# A minibinder against a Bacteroidota antibiotic biosynthesis monooxygenase

The binding site on this antibiotic biosynthesis monooxygenase from Bacteroidota is chemically mixed. It is a mostly helical surface where a few nonpolar side chains lie among acids, amides and a lysine, with another acid on a nearby loop. A binder has to cover the nonpolar parts while leaving the polar groups with either a partner or access to water. The design here is a 63-residue minibinder, and the target sequence may be one domain of the full protein.

Target sequence: MKKLTIVAKLKAQKGKESETRKALEALIPITLKEEGCLEYRLHVNTDNEGEFMFYENWTSHDLWQKHMNNTHLQDFVAKMDQFVDGDIDLSTWFEG

Starting design: SESLFIQILKAIMRILNKFIDKKEKELKEGKAEDPEEANLEIATVKELARFVVSIMFDYRMNQ

In silico complex, binder last:
């Protein structure tokens, strides 16, 4: 099994930047305790405070897929249209 | 473009979230006639919202 890197980007709706940041930050301690989570770090775009990026590393694709079924992440996805603009821009990577 | 199916699922989630928000506000403000039932309703509807998320995810993975 190969270590999997995730880059997940999203944009807050105008005026919802603080609410979005708080919701994203709340995912961090829970996700860091999940099996296979090696790294889970929130970044903010230097030019746009409403644009966020998670840099993630997981021991395997399967364990990252289990994270996608975590109730805390499902709860975030269920309500994100209230404060996120559009969808999450998600890409997966292997170390080259 | 987003499929009609995904648009409907998102509309369902908005309705479910509106129900949850209303019930949570009533609990916070002490206006719930039966707080135990309100909490059960909230938990049940949250499970439904999670199920809708799982359907959207499965649909997108099969595109």
């Amino acid at each position: 099994m190969k270590k999997l890197t995730i880059v997940a980007k999203l944009k807050a709706q105008k005026g919802k930047e603080s609410e979005t940041r708080k919701a994203l930050e709340a995912l961090i301690p829970i996700t860091l305790k999940e099996e296979g989570c090696l790294e889970y770090r929130l970044h903010v775009n230097t030019d746009n405070e409403g644009e966020f990026m998670f840099y993630e590393n997981w021991t395997s694709h399967d364990l990252w897929q289990k994270h996608m079924n975590n109730t805390h992440l499902q709860d975030f996805v269920a309500k994100m249209d209230q404060f996120v603009d559009g969808d999450i821009d998600l890409s997966t990577w292997f170390e080259g | 473009s987003e499929s009609l199916f995904i648009q409907i699922l998102k509309a369902i989630m908005r309705i479910l979230n509106k129900f949850i928000d209303k019930k949570e506000k009533e609990l916070k403000e002490g206006k719930a006639e039966d707080p135990e039932e309100a909490n059960l309703e909230i938990a049940t509807v949250k499970e439904l919202a999670r199920f809708v998320v799982s359907i959207m995810f499965d649909y997108r993975m099969n595109q």

Every structure and binding effect described here is computed by a model, not measured.

The starting design meets the target with two helices. On helix 1, M13 rests against the target's A78, N17 hydrogen-bonds to the backbone of that alanine, and K10 and R14 form salt bridges with the target's D87 and D81, respectively. On helix 2, R50 and V53 lie along the target's surface from T71 to A78, F57 touches the target's M68, and R60 also pairs with D87. The binder's E2, in a loop, brings a like charge close to that acid.

In each round, a script makes one edit to the working design, meaning the best design so far, and the variant is compared with it.

## Helix 1 and the target's A78

Round 1 makes the edit L9A, which is predicted to leave binding about the same. Neither leucine nor alanine keeps a steady contact with the target from this helix 1 position, so the shorter side chain probably gives up little at the interface. Elsewhere in the variant, the binder's D21 gains a salt bridge with the target's K79, with no clear benefit overall. The working design keeps L9.

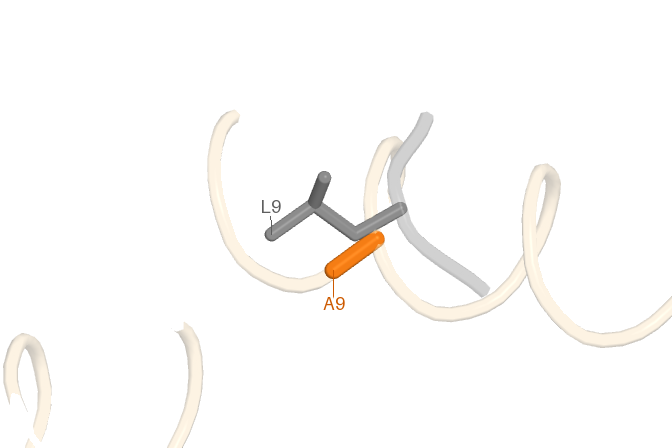
L9A is shown with no target residue near enough to draw; in the close-ups, the old side chain is gray, the new one orange and target residues blue. The close-ups each come from a single predicted structure, whose polar contacts are dashed; only those that persist from model to model count as bonds in the text.

In round 2, M13W is predicted to diminish binding sharply. The binder's methionine lies against the target's A78, whereas with tryptophan the model cannot place the binder reliably. Alanine offers only a methyl group, so a partner must approach the target's helix closely. A flexible methionine can adapt to that spacing, while a rigid double ring may hold the helices apart. M13 stays.

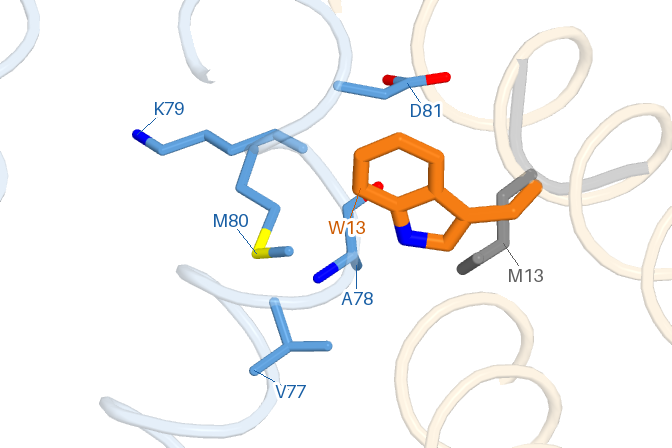
M13W, overlaid on the earlier design's pose, is shown with target residues V77, A78, K79, M80 and D81.

Round 3 tries M13Y, and this variant is predicted to bind far worse. Methionine's contact with the target's A78 again gives way to an uncertain complex. Tyrosine is smaller than tryptophan but is also stiff and flat, which suggests that this spot accommodates aromatic rings poorly. The edit is dropped.

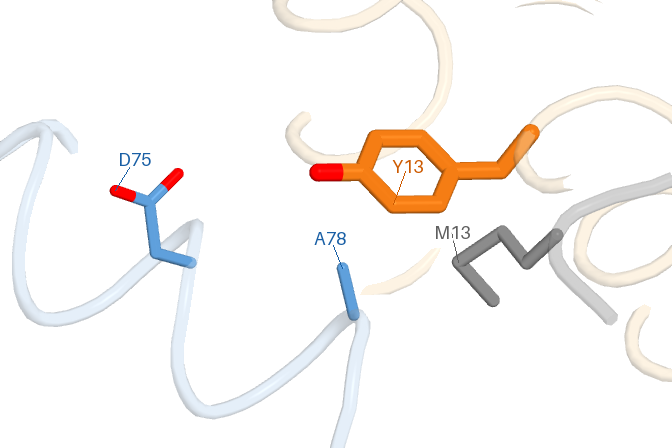
M13Y is shown with the target's D75 and A78.

## The loop at the target's D87

R60H, in round 4, makes little difference to predicted binding. The arginine on helix 2 forms a salt bridge with the target's D87, while histidine, shorter and usually neutral, has no lasting target contact. The bridge may be dispensable because the binder's K10 can serve the same acid. This variant also gains the bridge between the binder's D21 and the target's K79, which could mask a small cost. R60 remains in the working design.

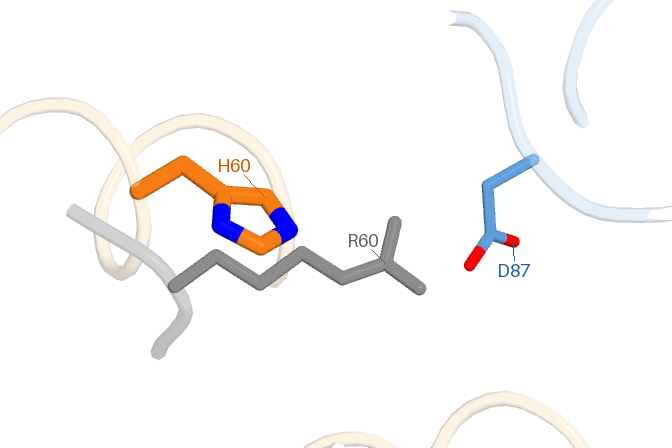
R60H is shown beside the target's D87.

With K10L in round 5, the design is predicted to bind much worse. The lysine on helix 1 pairs with the target's D87, and the leucine variant has no dependable binding mode. Leucine suits a helix but cannot balance a carboxylate, which may matter all the more with the binder's E2 nearby. Of the basic residues facing D87, K10 appears harder to spare than R60, and it is retained.

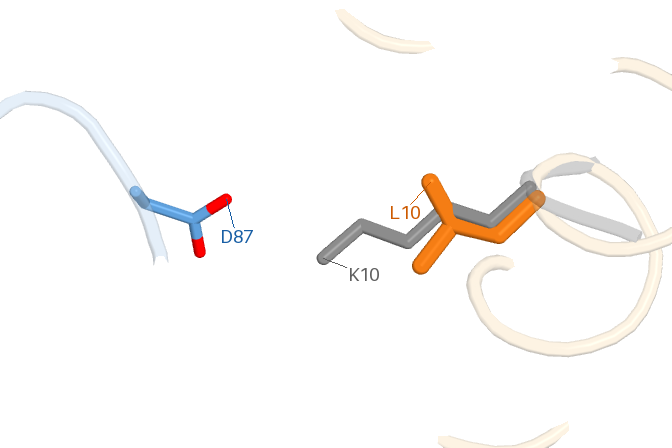
K10L, overlaid on the earlier design's pose, is shown with the target's D87.

## The helical face from T71 to Q82

Round 6 introduces N17Q, which is predicted to diminish binding greatly. The asparagine on helix 1 hydrogen-bonds to the backbone of the target's A78; with glutamine, the binder's placement becomes uncertain. Glutamine carries the same amide one methylene farther out, so it may be poorly positioned for that bond while offering little in exchange. This is only an inference, and the lost bond may not account for so large an effect. N17 is kept.

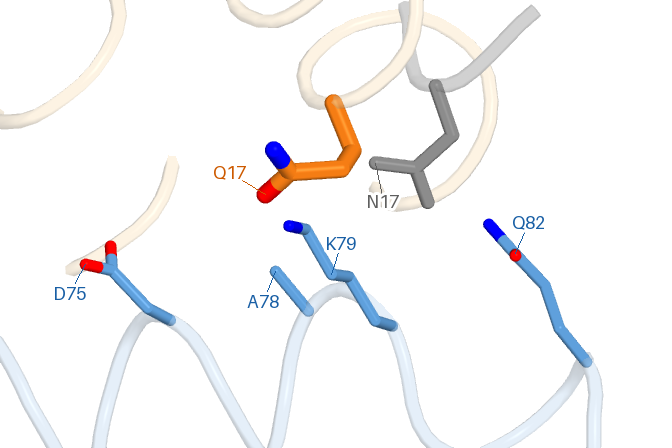
N17Q is shown with target residues D75, A78, K79 and Q82.

The edit in round 7 is R50L, and the result is predicted to bind far worse. This helix 2 arginine lies against the target's T71 and Q74 and forms a salt bridge with its D75. The leucine variant yields no trustworthy complex. Leucine could supply some nonpolar contact, but it lacks the reach and charged tip that seem to suit this polar patch. The working design keeps R50.

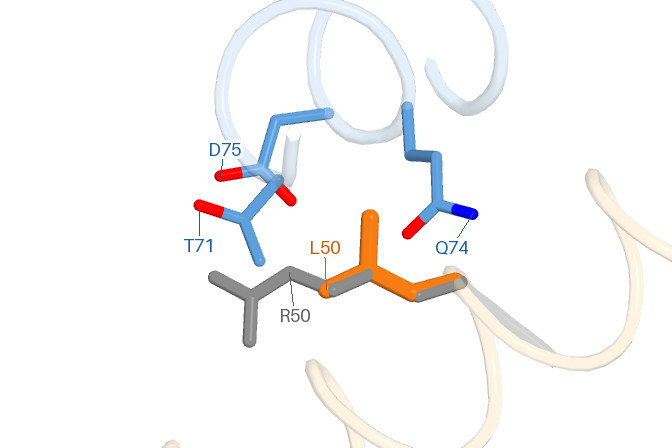
R50L, overlaid on the earlier design's pose, is shown with the target's T71, Q74 and D75.

In round 8, V53K is predicted to diminish binding severely. The valine on helix 2 nestles against the target's Q74, V77 and A78, and the model finds no convincing arrangement once lysine replaces it. A long, charged side chain would probably be crowded here and partly cut off from water, with no acid among those neighbours to compensate. V53 stays.

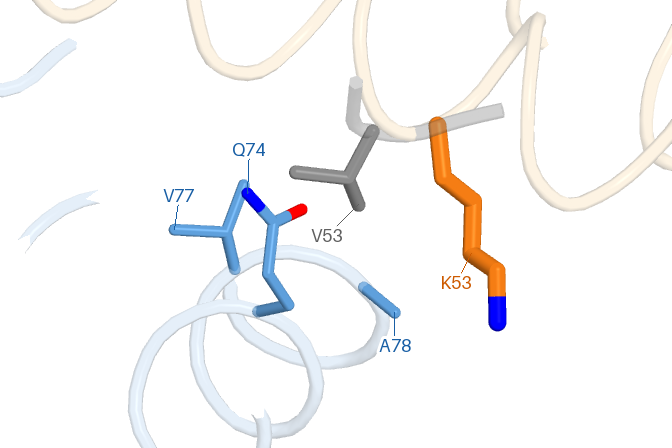
V53K is shown with the target's Q74, V77 and A78.

## Helix 2 beside the target's Q65 and M68

Round 9 tests M61L, which is predicted to bind worse. The binder's methionine only grazes the target's Q65, and leucine makes no consistent target contact. The longer, unbranched chain may fit this edge of the site better, although such a faint contact is a thin explanation for the decline. The edit is not carried forward.

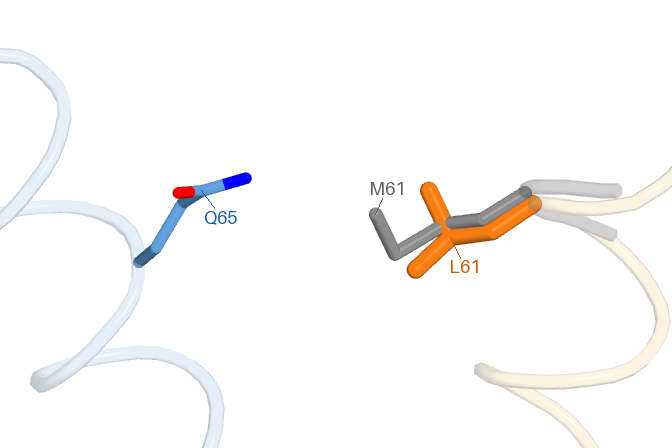
M61L is shown beside the target's Q65.

F57Y, the edit in round 10, is predicted to boost binding. Both rings sit against the target's M68 from helix 2, and aromatic faces generally pair well with methionine's polarizable sulfur. Tyrosine preserves that pairing and adds a hydroxyl, which may suit the polar surroundings. No new hydrogen bond is evident, however, so the contacts do not explain the gain. Y57 enters the working design.

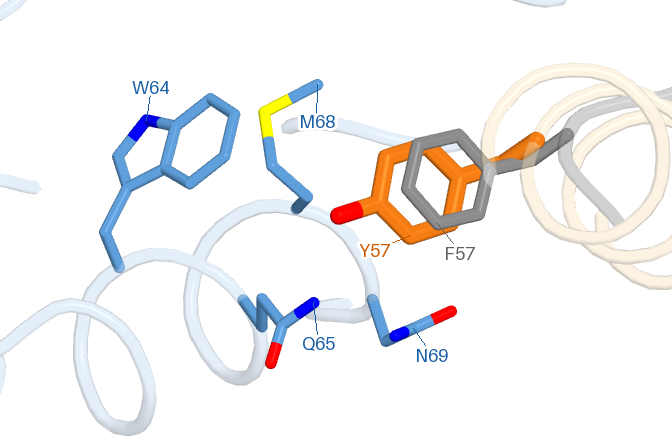
F57Y is shown with target residues W64, Q65, M68 and N69.

Round 11 applies M61I to the design now carrying Y57, and it is predicted to bind far worse. Methionine's light touch on the target's Q65 gives way to a complex that the model cannot settle. Leucine and isoleucine are both branched and shorter than methionine, so reach or flexibility may matter here. The size of the loss is still hard to explain from the contacts. M61 is retained.

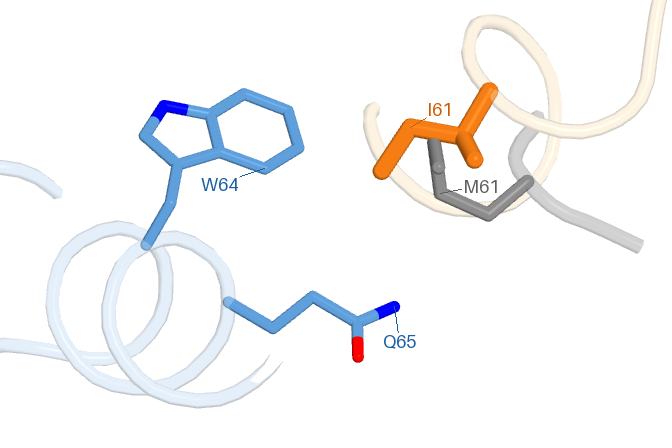
M61I is shown with the target's W64 and Q65.

## The target's D87 and D75

In round 12, K10E is predicted to diminish binding sharply. The lysine's salt bridge with the target's D87 is no longer possible, and the variant has no reliable placement. Glutamate would add negative charge beside both that acid and the binder's E2. Since neutral leucine also fares badly, the loss of the positive charge is the simplest shared explanation. K10 stays.

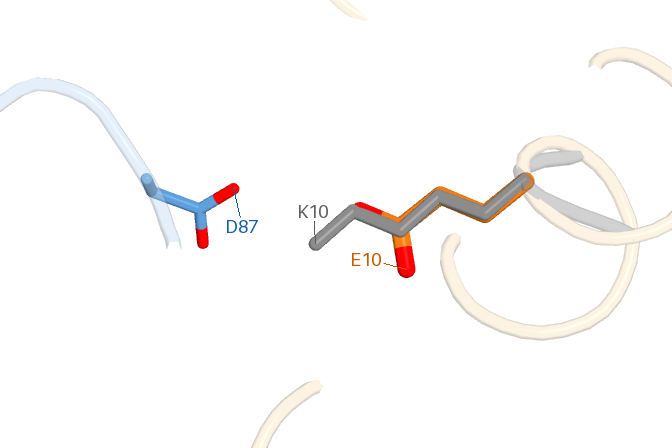
K10E, overlaid on the earlier design's pose, is shown with the target's D87.

Round 13 makes the edit R50N, and this variant is predicted to bind much worse. Arginine runs along the target's T71 and Q74 and pairs with its D75, while asparagine leaves the complex poorly defined. With a nonpolar and a polar replacement both scoring the same kind of loss, the position seems to need length, positive charge or both. These edits cannot separate the two properties. R50 remains.

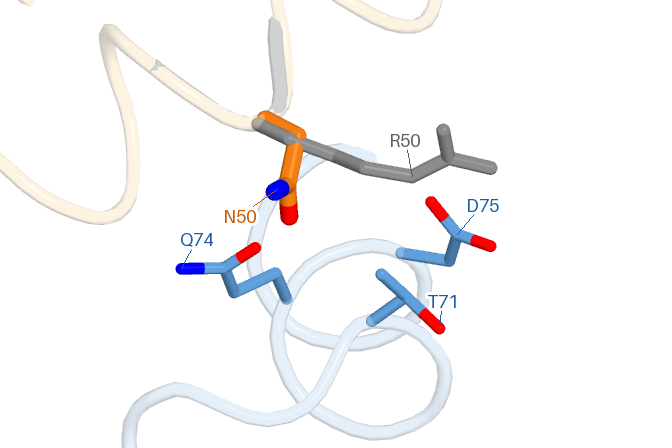
R50N, overlaid on the earlier design's pose, is shown with the target's T71, Q74 and D75.

## Around the target's M68, A78 and K79

With M13L in round 14, the design is predicted to bind better. Leucine rests on the target's A78 just as methionine does, so the gain does not come from a new partner. Leucine favors helices and has less conformational freedom to lose on binding, and it may present a neater surface to the alanine without the bulk of tryptophan or tyrosine. L13 joins Y57 in the working design.

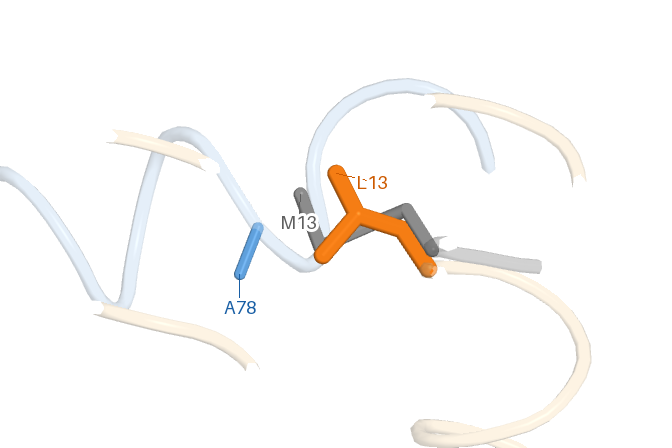
M13L is shown beside the target's A78.

Y57M, in round 15, is predicted to diminish binding. Methionine still touches the target's M68, so simply reaching that residue appears insufficient. A flexible chain probably covers it less effectively than the broad face of a ring, and it also lacks tyrosine's hydroxyl. The working design keeps Y57.

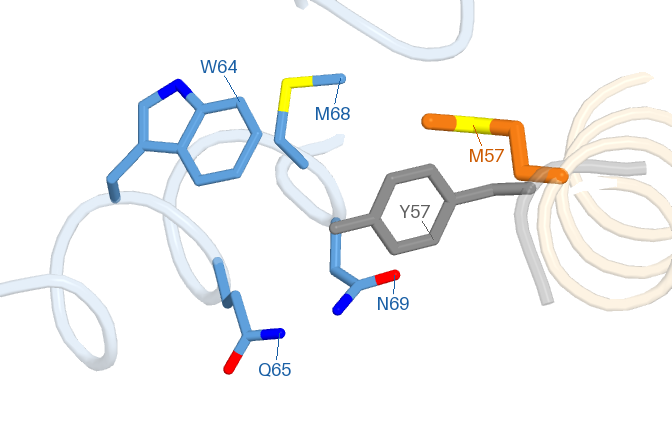
Y57M is shown with target residues W64, Q65, M68 and N69.

Round 16 tries N17Y, and predicted binding is essentially unchanged. The asparagine's hydrogen bond to the backbone of the target's A78 is exchanged for tyrosine packing against A78 and K79. The binder's D21, which by now bridges to K79 in the working design, loses that pairing. The new packing may roughly offset the lost polar contacts, something glutamine perhaps cannot do. The position thus has room for a large residue, and the backbone bond is not indispensable. N17 stays.

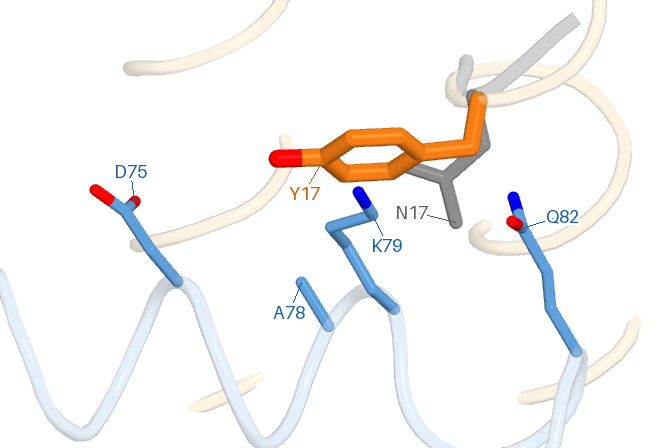
N17Y is shown with target residues D75, A78, K79 and Q82.

In round 17, Y57F restores the starting residue with L13 now present, and the variant is predicted to bind worse. Phenylalanine keeps the contact with the target's M68 and even reaches its V77, yet the added contact does not make a better design. Tyrosine is therefore favored with either methionine or leucine at binder position 13. This points to the hydroxyl, although its role remains unclear. Y57 is kept.

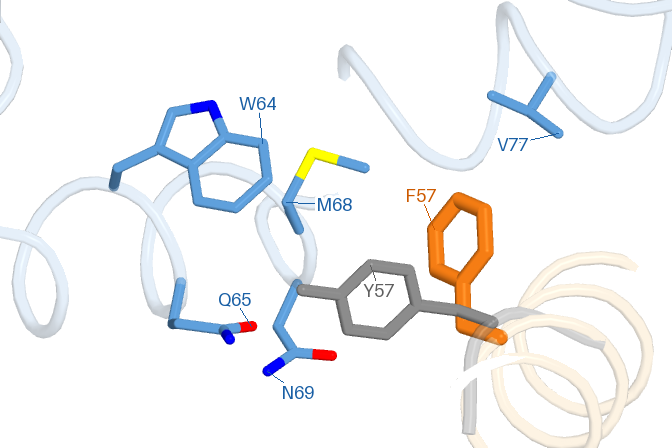
Y57F is shown with target residues W64, Q65, M68, N69 and V77.

D21Y, in round 18, is predicted to diminish binding greatly. The aspartate on helix 1 forms a salt bridge with the target's K79 and a hydrogen bond with its Q82, while the tyrosine variant cannot be placed with any certainty. A bulky neutral ring is a poor substitute for a compact carboxylate between these partners. Because the N17Y variant loses the bridge with no clear net cost, crowding or the loss of the Q82 bond may also contribute. D21 is retained.

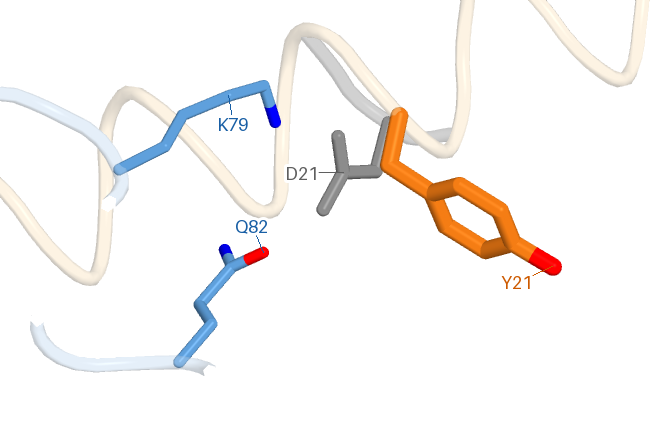
D21Y, overlaid on the earlier design's pose, is shown with the target's K79 and Q82.

## The whole interface

The best design carries F57Y and M13L. It is predicted to bind far better than the starting design, and the model is confident in its interface. The starting contacts persist, and the binder's D21, though unedited, now engages the target's K79 and Q82.

Final design: SESLFIQILKAILRILNKFIDKKEKELKEGKAEDPEEANLEIATVKELARFVVSIMYDYRMNQ

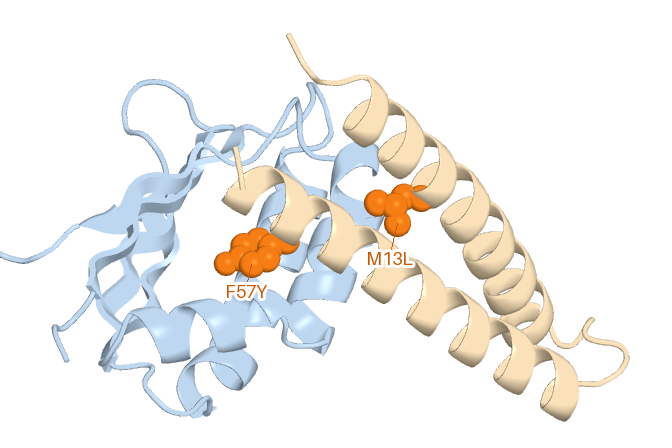
The whole final complex is shown with the target in pale blue, the binder in pale orange and the side chains that differ from the start as orange spheres.

## What this target wants from a binder

The predictions favor compact nonpolar side chains over the target's V77 and A78, with leucine at binder position 13 and valine at 53. They disfavor bulky aromatics at 13 and lysine at 53. Against the target's M68, tyrosine at binder position 57 does better than phenylalanine or methionine. At 61, methionine is preferred to the branched residues tried, despite its marginal contact.

Around this nonpolar core, the predictions favor matching the target's charges: the binder's K10 with D87, R50 with D75, and D21 with K79, where it also bonds to Q82. Every replacement tried at these positions is predicted to bind far worse, so they are best preserved. The bridge from the binder's R14 to the target's D81 fits the same pattern but is untested. Binder position 17 accepts asparagine or tyrosine, while glutamine is one to avoid. Positions 9 and 60 appear more forgiving, on the evidence of one edit each.